# Fitting an antibody to an XRE family regulator

A methionine sits among charged and polar neighbours on our target, an XRE family transcriptional regulator from Burkholderiaceae. Our starting antibody Fv surrounds it with aromatic rings. All structures and binding outcomes here are computed, with no experiments behind them.

Target sequence: MERHNRCFGRVLRRLRRDMHLSQKDLAVHAGVDRTYISLLELGRRSPTLESIVALAAALKIPLSRLFAELEVEIARDVD

Starting design: VH: EVQLQQSGAEVVRSGASVKLSCTASGFTVTDAFIHWVKQRPEKGLEWIGWIFYGINTRYVPKFQGKATMTADTSSNTAYLQLSSLTSEDTAVYYCNAQLYGNGRYYDYWGQGTLVTVSA VL: DIVMTQSQKFMSTSVGDRVSITCKASQNVYSFLAWYQQKPGQSPKLMIYSASNRYTGVPDRFTGSGSGTDFTLTISNMQSEDLADYFCQQDYPQPVTFGAGTKLELK

Folding the sequences together gives this model.
């Protein structure tokens, strides 16, 4: 559980940084607080389905791509 | 109908600059992930970078300082400016729009603009 | 940067043939690979994304396969309109890189 939140946070941070978006910019486009983005990227929050959908829309990527990158990140993060 | 209409062919002198345009219809240019791609016959396709939300840019390192990407929402147009032109800049330049909506992925290309750099 | 290698620059083929075009990545790109078709004087057209998913409107005779570093585009029952250049492209990680292309020609 906590492991998957860290993996999601790393994926979100990479996608955001690849697009040269600040946490504030992403938050504005996704309709969430900047603090929520920060907590997600640190793995300190479990994303809701609604926030996952909003983040993918703000990043202009398919949900299927977002989850494919998450699966890769989880596979790399072997316990 | 979605289209990306690129500006016409350019013949420009070495050392000059050129600004290419890519006008979107059927969608708002700032809602898309706009890529610019260079093609030379023997070198294939080279990614220059992208512009997102009309202002956020990422360049491949070799094109930093060479290429400048901008967008104008009032004309619904993305631009690629190439500076300090040399013969190595002679190529066809494409814009490519990537966007996602209603659970579906879209990939649109402009028709390409030939830039020829003369001595 | 990830180098995408298409070892065959040209492939001779005939209408009705099964054709396989290969692409090798210099590093693991997982399944984040696309195939593009380009005909003379035209822009590239997306055929396959995510290694194996056909883009909208792409005929069933086009099949993408592979993962990791080794990828294949297969055209079953080759048609005259399929004569084109075919490029692989990876987008994980940045920057996006393309193969040099494989041109299908008639025998």
């Amino acid at each position: 559980m906590e492991r998957h939140n860290r993996c999601f946070g790393r994926v979100l941070r990479r996608l955001r940084r690849d697009m040269h978006l600040s946490q504030k910019d992403l938050a504005v486009h996704a309709g969430v607080d900047r603090t929520y983005i920060s907590l997600l990227e640190l793995g300190r929050r479990s994303p809701t389905l609604e926030s996952i959908v909003a983040l993918a829309a703000a990043l202009k990527i398919p949900l299927s791509r977002l989850f494919a990158e998450l699966e890769v990140e989880i596979a790399r993060d072997v316990d | 109908e979605v289209q990306l209409q690129q500006s016409g062919a350019e013949v420009v002198r070495s050392g000059a600059s050129v600004k290419l345009s890519c006008t979107a219809s059927g969608f708002t240019v700032t809602d898309a992930f706009i890529h610019w791609v260079k093609q030379r016959p023997e070198k294939g396709l080279e990614w220059i970078g992208w512009i997102f939300y009309g202002i956020n840019t990422r360049y491949v390192p070799k094109f930093q300082g060479k290429a400048t990407m901008t967008a104008d929402t009032s004309s619904n147009t993305a631009y690629l400016q190439l500076s300090s032109l040399t013969s190595e800049d002679t190529a066809v330049y494409y814009c490519n729009a990537q966007l996602y909506g209603n659970g579906r992925y879209y990939d649109y290309w402009g028709q390409g603009t030939l830039v020829t750099v003369s001595a | 940067d990830i180098v995408m290698t298409q070892s065959q620059k040209f492939m001779s083929t005939s209408v009705g043939d099964r054709v396989s075009i290969t692409c090798k990545a210099s590093q693991n790109v997982y399944s984040f690979l696309a195939w593009y078709q380009q005909k003379p004087g035209q822009s590239p057209k997306l055929m396959i994304y995510s290694a194996s998913n056909r883009y909208t409107g792409v005929p069933d005779r086009f099949t993408g396969s592979g993962s990791g570093t080794d990828f294949t585009l297969t055209i079953s029952n080759m048609q005259s309109e399929d004569l084109a250049d075919y490029f692989c492209q990876q987008d994980y990680p940045q920057p996006v890189t393309f193969g040099a292309g494989t041109k299908l020609e008639l025998k």

Antibody residues are marked VH or VL and numbered sequentially along each chain. VH Phe33, Trp50 and Phe52 gather around that methionine, the target's Met19, while VL lies against the target helix running through Arg65 and Arg76.

## 1. VH Tyr53→Thr

Does VH Tyr53→Thr sacrifice binding strength? Yes, predicted strength falls sharply.

The tyrosine rests against the target's His29 and Lys60 and hydrogen-bonds to its Ala58 backbone. Threonine keeps a hydroxyl but probably lacks the reach, and this candidate has no reliable pose.

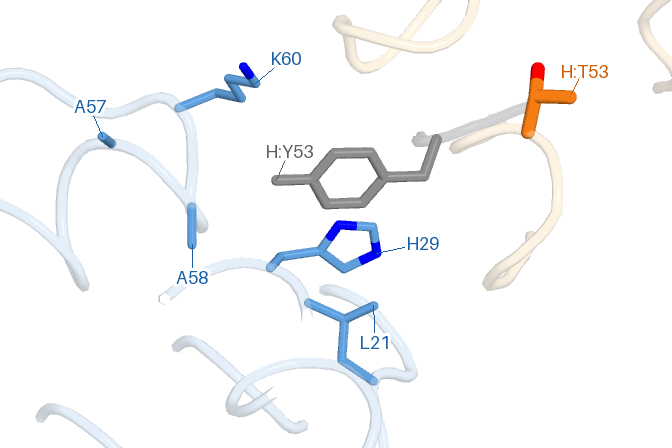
VH Tyr53→Thr is overlaid on the earlier pose, with the old side chain gray, the new one orange, and target residues including His29, Ala58 and Lys60 blue. Throughout, dashed lines are the polar contacts of just the one model drawn; the description keeps to bonds found in a majority of the models.

## 2. VL Phe32→Tyr

Might the VL Phe32→Tyr candidate bind more poorly? Yes, much poorer binding is expected.

The phenylalanine nestles among the target's Arg65, Ala68, Glu69 and Val72. With tyrosine, no convincing complex emerges, perhaps because this spot has no room for a hydroxyl.

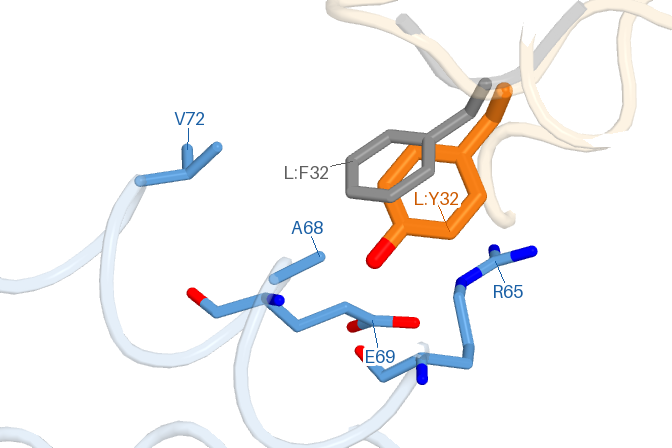
VL Phe32→Tyr is overlaid on the earlier pose beside target Arg65, Ala68, Glu69 and Val72.

## 3. VH Asn56→Ala and Arg58→Asn

If we swap in VH Asn56→Ala and Arg58→Asn, does the antibody hold on any differently? Yes, its predicted hold weakens.

VH Asn56 touches target Leu21, while VH Arg58 forms a salt bridge with target Asp18 and leans on His20. Shorter side chains may give up these contacts, but the new pose is uncertain and neither substitution can be blamed alone.

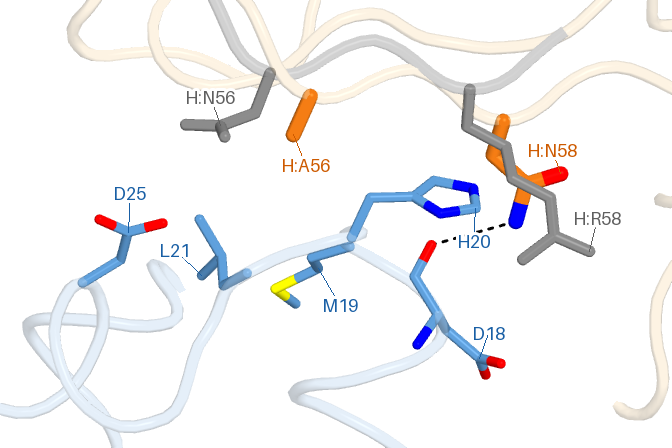
VH Asn56→Ala and Arg58→Asn appear with target Asp18, His20 and Leu21.

## 4. VL Tyr30→Arg

Does VL Tyr30→Arg cost binding strength? Yes, the predicted cost is large.

The tyrosine covers target Val72 and hydrogen-bonds to Arg76. Its replacement would bring one positive charge near another, which may be why the candidate cannot be placed with confidence.

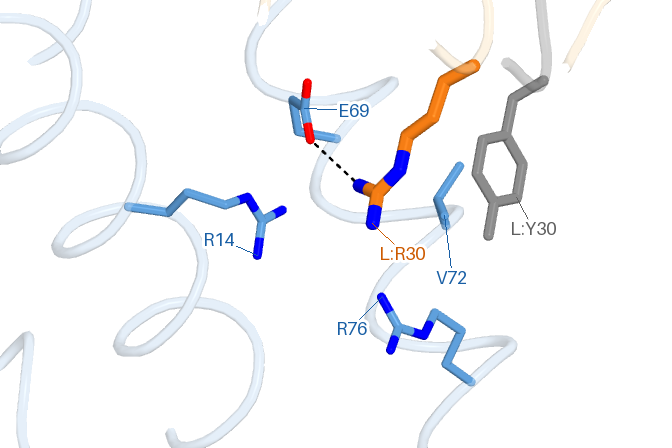
VL Tyr30→Arg appears with target Val72 and Arg76.

## 5. VH Phe33→His

Might VH Phe33→His be expected to weaken binding? No, it is predicted to bind better, and becomes the running best.

Phenylalanine packs against target Met19, whereas histidine hydrogen-bonds to the target's Leu59 backbone. Nearby, VH Asp31 gains a salt bridge with target Lys60. A smaller, polar ring seems to suit a spot with backbone within reach.

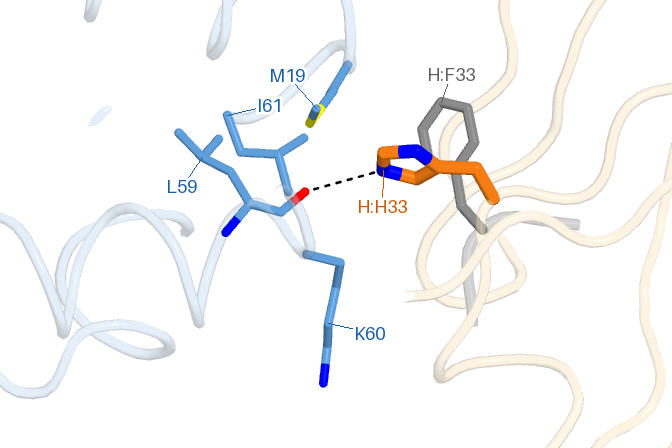
VH Phe33→His appears with target Met19, Leu59 and Lys60.

## 6. VH Arg58→Thr and VL Gln94→Met

With VH Arg58→Thr and VL Gln94→Met swapped in, does the grip change? Yes, the modelled grip improves, and both join the running best.

VH position 58 trades its salt bridge with target Asp18 and its contact with His20 for a hydrogen bond to the Asp18 backbone. VL Met94 settles against Asp18, which the glutamine only grazes, and VH Trp50 regains packing there. A closer fit may outweigh the lost charge pair, though the two substitutions' effects cannot be separated.

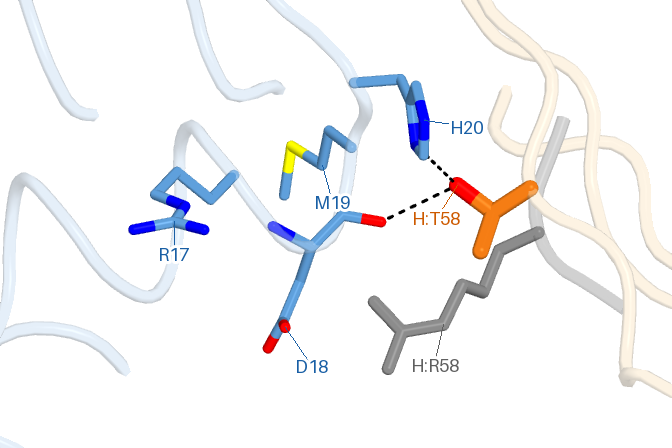
VH Arg58→Thr appears with target Asp18, Met19 and His20.

## 7. VH Tyr53→Phe and Tyr100→Lys

Do VH Tyr53→Phe and Tyr100→Lys sacrifice strength? Yes, a steep loss is predicted.

The first removes the hydroxyl available to the target's Ala58 backbone. The second replaces a ring lying on target Ile61 and Pro62 with a flexible, charged chain. Either could hurt, and there is no dependable pose to consult.

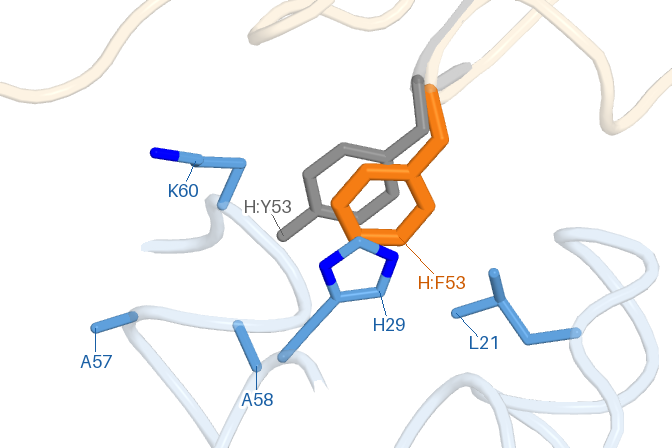
VH Tyr53→Phe is overlaid on the earlier pose near target His29, Ala58 and Lys60.

## 8. VL Tyr30→Trp and Tyr92→His

Might VL Tyr30→Trp with Tyr92→His bind more poorly? Yes, far poorer binding is expected.

Both tyrosines touch target Val72 and hydrogen-bond to Arg76, and VL Tyr92 also engages target Arg14 and Glu69. Resizing both rings may upset this network, although the new arrangement is unresolved.

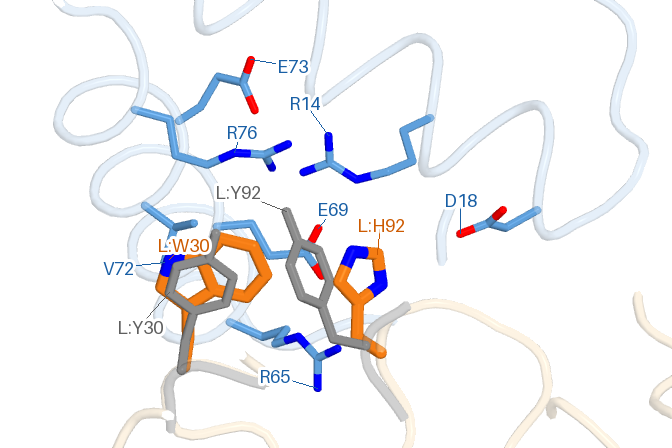
VL Tyr30→Trp and Tyr92→His are overlaid on the earlier pose near target Arg14, Glu69, Val72 and Arg76.

## 9. VL Tyr30→Pro

If we introduce VL Tyr30→Pro, does the antibody hold on differently? Yes, it is predicted to lose much of its hold.

Proline still touches target Val72 but loses the hydrogen bond to Arg76. Covering the valine is apparently not enough, and proline may also constrain the loop.

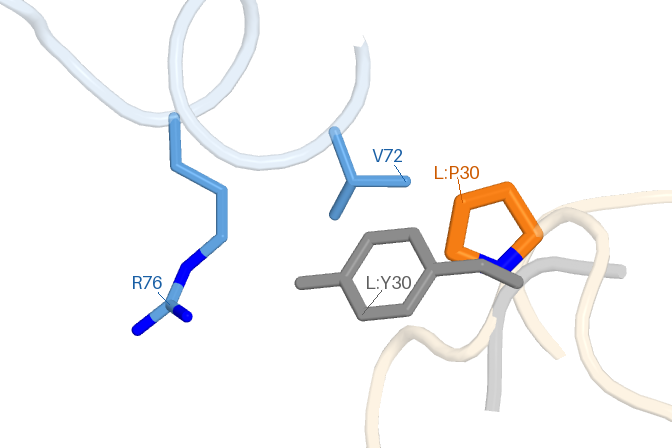
VL Tyr30→Pro appears with target Val72 and Arg76.

## 10. VH Phe52→Leu

Does VH Phe52→Leu give up binding strength? No, predicted strength improves, and the running best takes on the leucine.

The phenylalanine contacts target Met19, Leu21, Leu59 and Lys60. Leucine keeps only Met19 and Lys60, but VH His33 now reaches Lys60 too, and VH Tyr53 meets Leu21. A smaller hydrophobic side chain may let its neighbours settle closer.

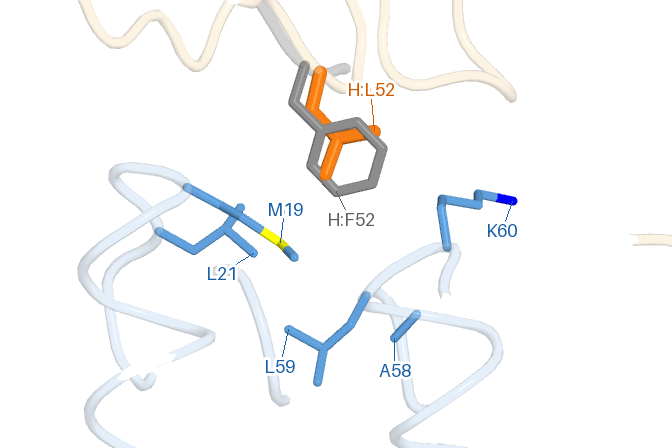
VH Phe52→Leu appears with target Met19, Leu21, Leu59 and Lys60.

## 11. VH Asp31→Asn and VL Tyr92→Phe

Should we expect poorer binding from VH Asp31→Asn with VL Tyr92→Phe? Yes, the prediction is much worse.

These small changes remove the charge that pairs with target Lys60 and the hydroxyl suited to target Arg14 and Arg76. Neither new residue keeps a consistent contact. The pose shifts, separating VH Leu52 from target Met19 and VH Tyr53 from target Leu21, so one or both polar groups may help position the antibody.

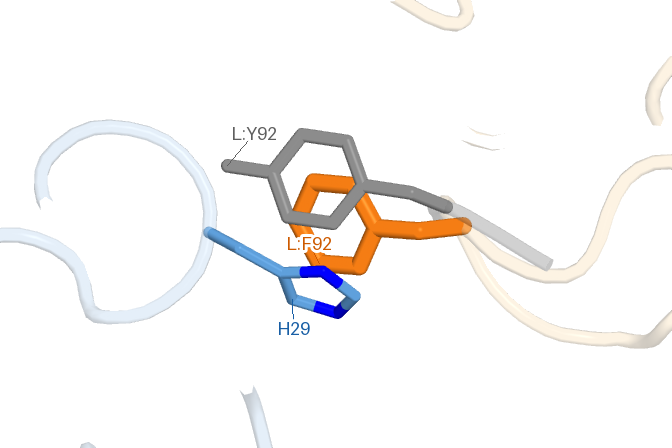
VL Tyr92→Phe appears with target His29, the old antibody overlaid on the new pose.

## 12. VH Tyr53→Asp

Does swapping in VH Tyr53→Asp alter the hold? Yes, the computed hold is far weaker.

The tyrosine now spans target Leu21, His29 and Lys60 while bonding to the Ala58 backbone. Short, charged aspartate is probably a poor substitute for that broad ring, even with a lysine nearby, and no trustworthy pose results.

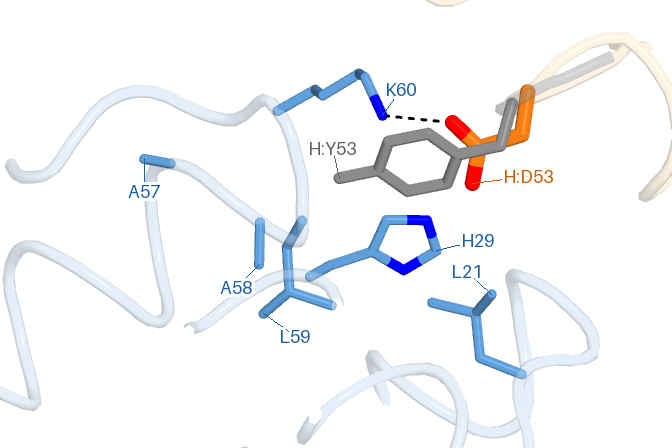
VH Tyr53→Asp appears with target Leu21, His29, Ala58 and Lys60.

## 13. VH Thr57→Tyr and Tyr100→Ile

Do VH Thr57→Tyr and Tyr100→Ile sacrifice strength? Yes, predicted strength drops heavily.

The threonine only brushes target His20, and VH Tyr100 rests on target Pro62. Aromatic rings often stack well on proline, so losing this one may matter, as may the added bulk at VH position 57. The candidate's placement is too uncertain to say.

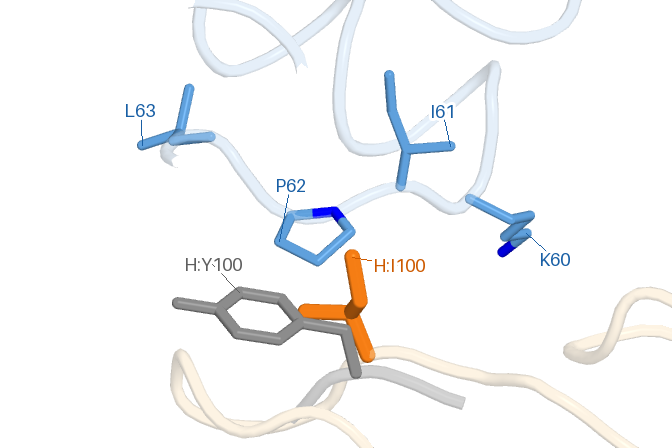
VH Tyr100→Ile is overlaid on the earlier pose beside target Ile61 and Pro62.

## 14. VH Tyr53→Trp

Might the VH Tyr53→Trp candidate bind less well? Yes, much weaker binding is expected.

Tryptophan keeps the contacts with target Leu21 and His29 and the Ala58 backbone bond, adding packing on Asp25 and Ala58 while leaving Lys60. Elsewhere, VH Trp50 loses its hydrogen bond and packing with target Asp18, and VL Tyr92 loses target Val72. The larger ring seems to fit locally at the expense of the wider interface.

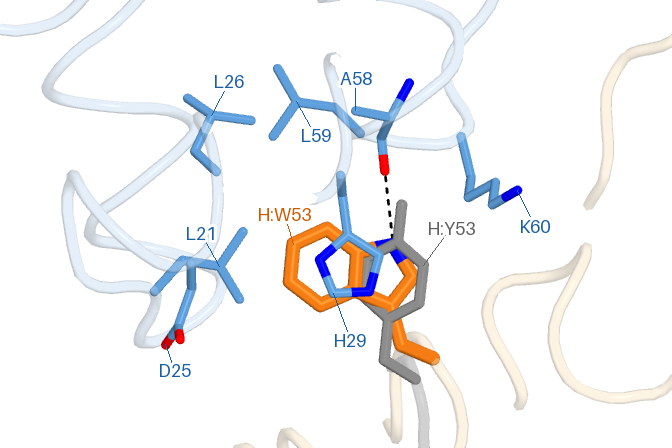
VH Tyr53→Trp appears with target Leu21, Asp25, His29 and Ala58.

## 15. VH Asp31→Asn and Tyr105→Leu

If we swap in VH Asp31→Asn and Tyr105→Leu, does the grip change? Yes, the modelled grip loosens greatly.

Asparagine cannot keep the salt bridge with target Lys60, while VH Tyr105 has only a glancing contact with target Pro62 to lose. No clear pose emerges. Both candidates carrying VH Asn31 fare badly, which suggests the charge matters, but neither tests it alone.

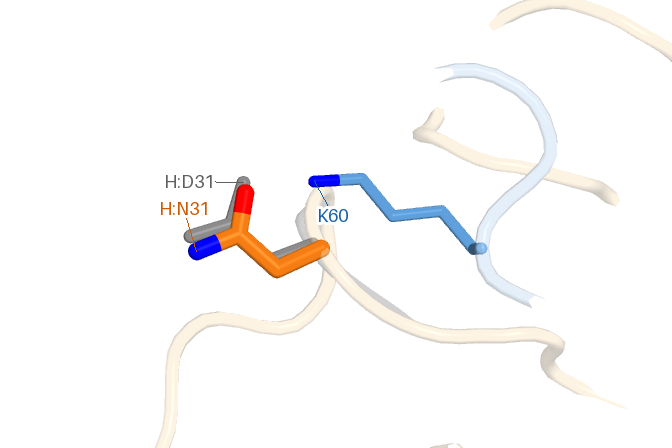
VH Asp31→Asn is overlaid on the earlier pose beside target Lys60.

## What this target wants

The best design overall carries VH Phe33→His, Phe52→Leu and Arg58→Thr, plus VL Gln94→Met. It is predicted to bind far better than the start, with moderate confidence in the modelled interface.

Final design: VH: EVQLQQSGAEVVRSGASVKLSCTASGFTVTDAHIHWVKQRPEKGLEWIGWILYGINTTYVPKFQGKATMTADTSSNTAYLQLSSLTSEDTAVYYCNAQLYGNGRYYDYWGQGTLVTVSA VL: DIVMTQSQKFMSTSVGDRVSITCKASQNVYSFLAWYQQKPGQSPKLMIYSASNRYTGVPDRFTGSGSGTDFTLTISNMQSEDLADYFCQQDYPMPVTFGAGTKLELK

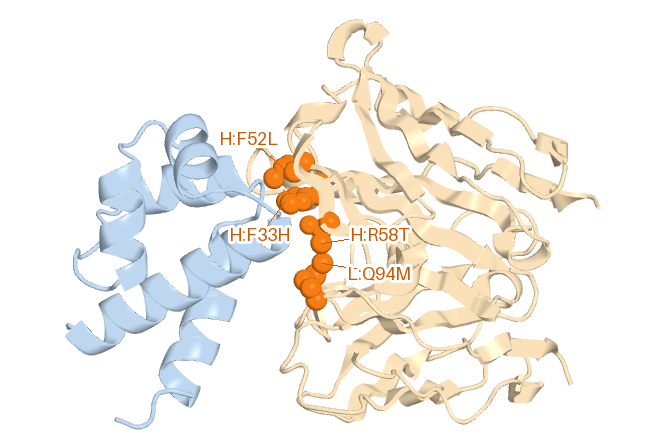
The final complex shows the target in pale blue, the antibody in pale orange and the substituted side chains as orange spheres.

Around the target's Asp18, Met19 and Lys60, the predictions favor hydrogen bonds to the target backbone, from VH His33, Trp50, Tyr53, Asn56 and Thr58. They also favor a compact hydrophobic residue at VH 52. Paired substitutions give more tentative support to an acid at VH 31, an aromatic ring at VH 100 and methionine at VL 94.

Along the target's Arg65 to Arg76 helix, they favor keeping tyrosines at VL 30 and 92 beside the arginines, and phenylalanine at VL 32. VL Asp91, never varied, supplies a salt bridge to target Arg65.

They argue against shrinking or enlarging VH Tyr53, adding a hydroxyl to VL Phe32, or putting arginine or proline at VL 30. Above all, they favor side chains that let their neighbours fit, even when a larger one would touch more of the target.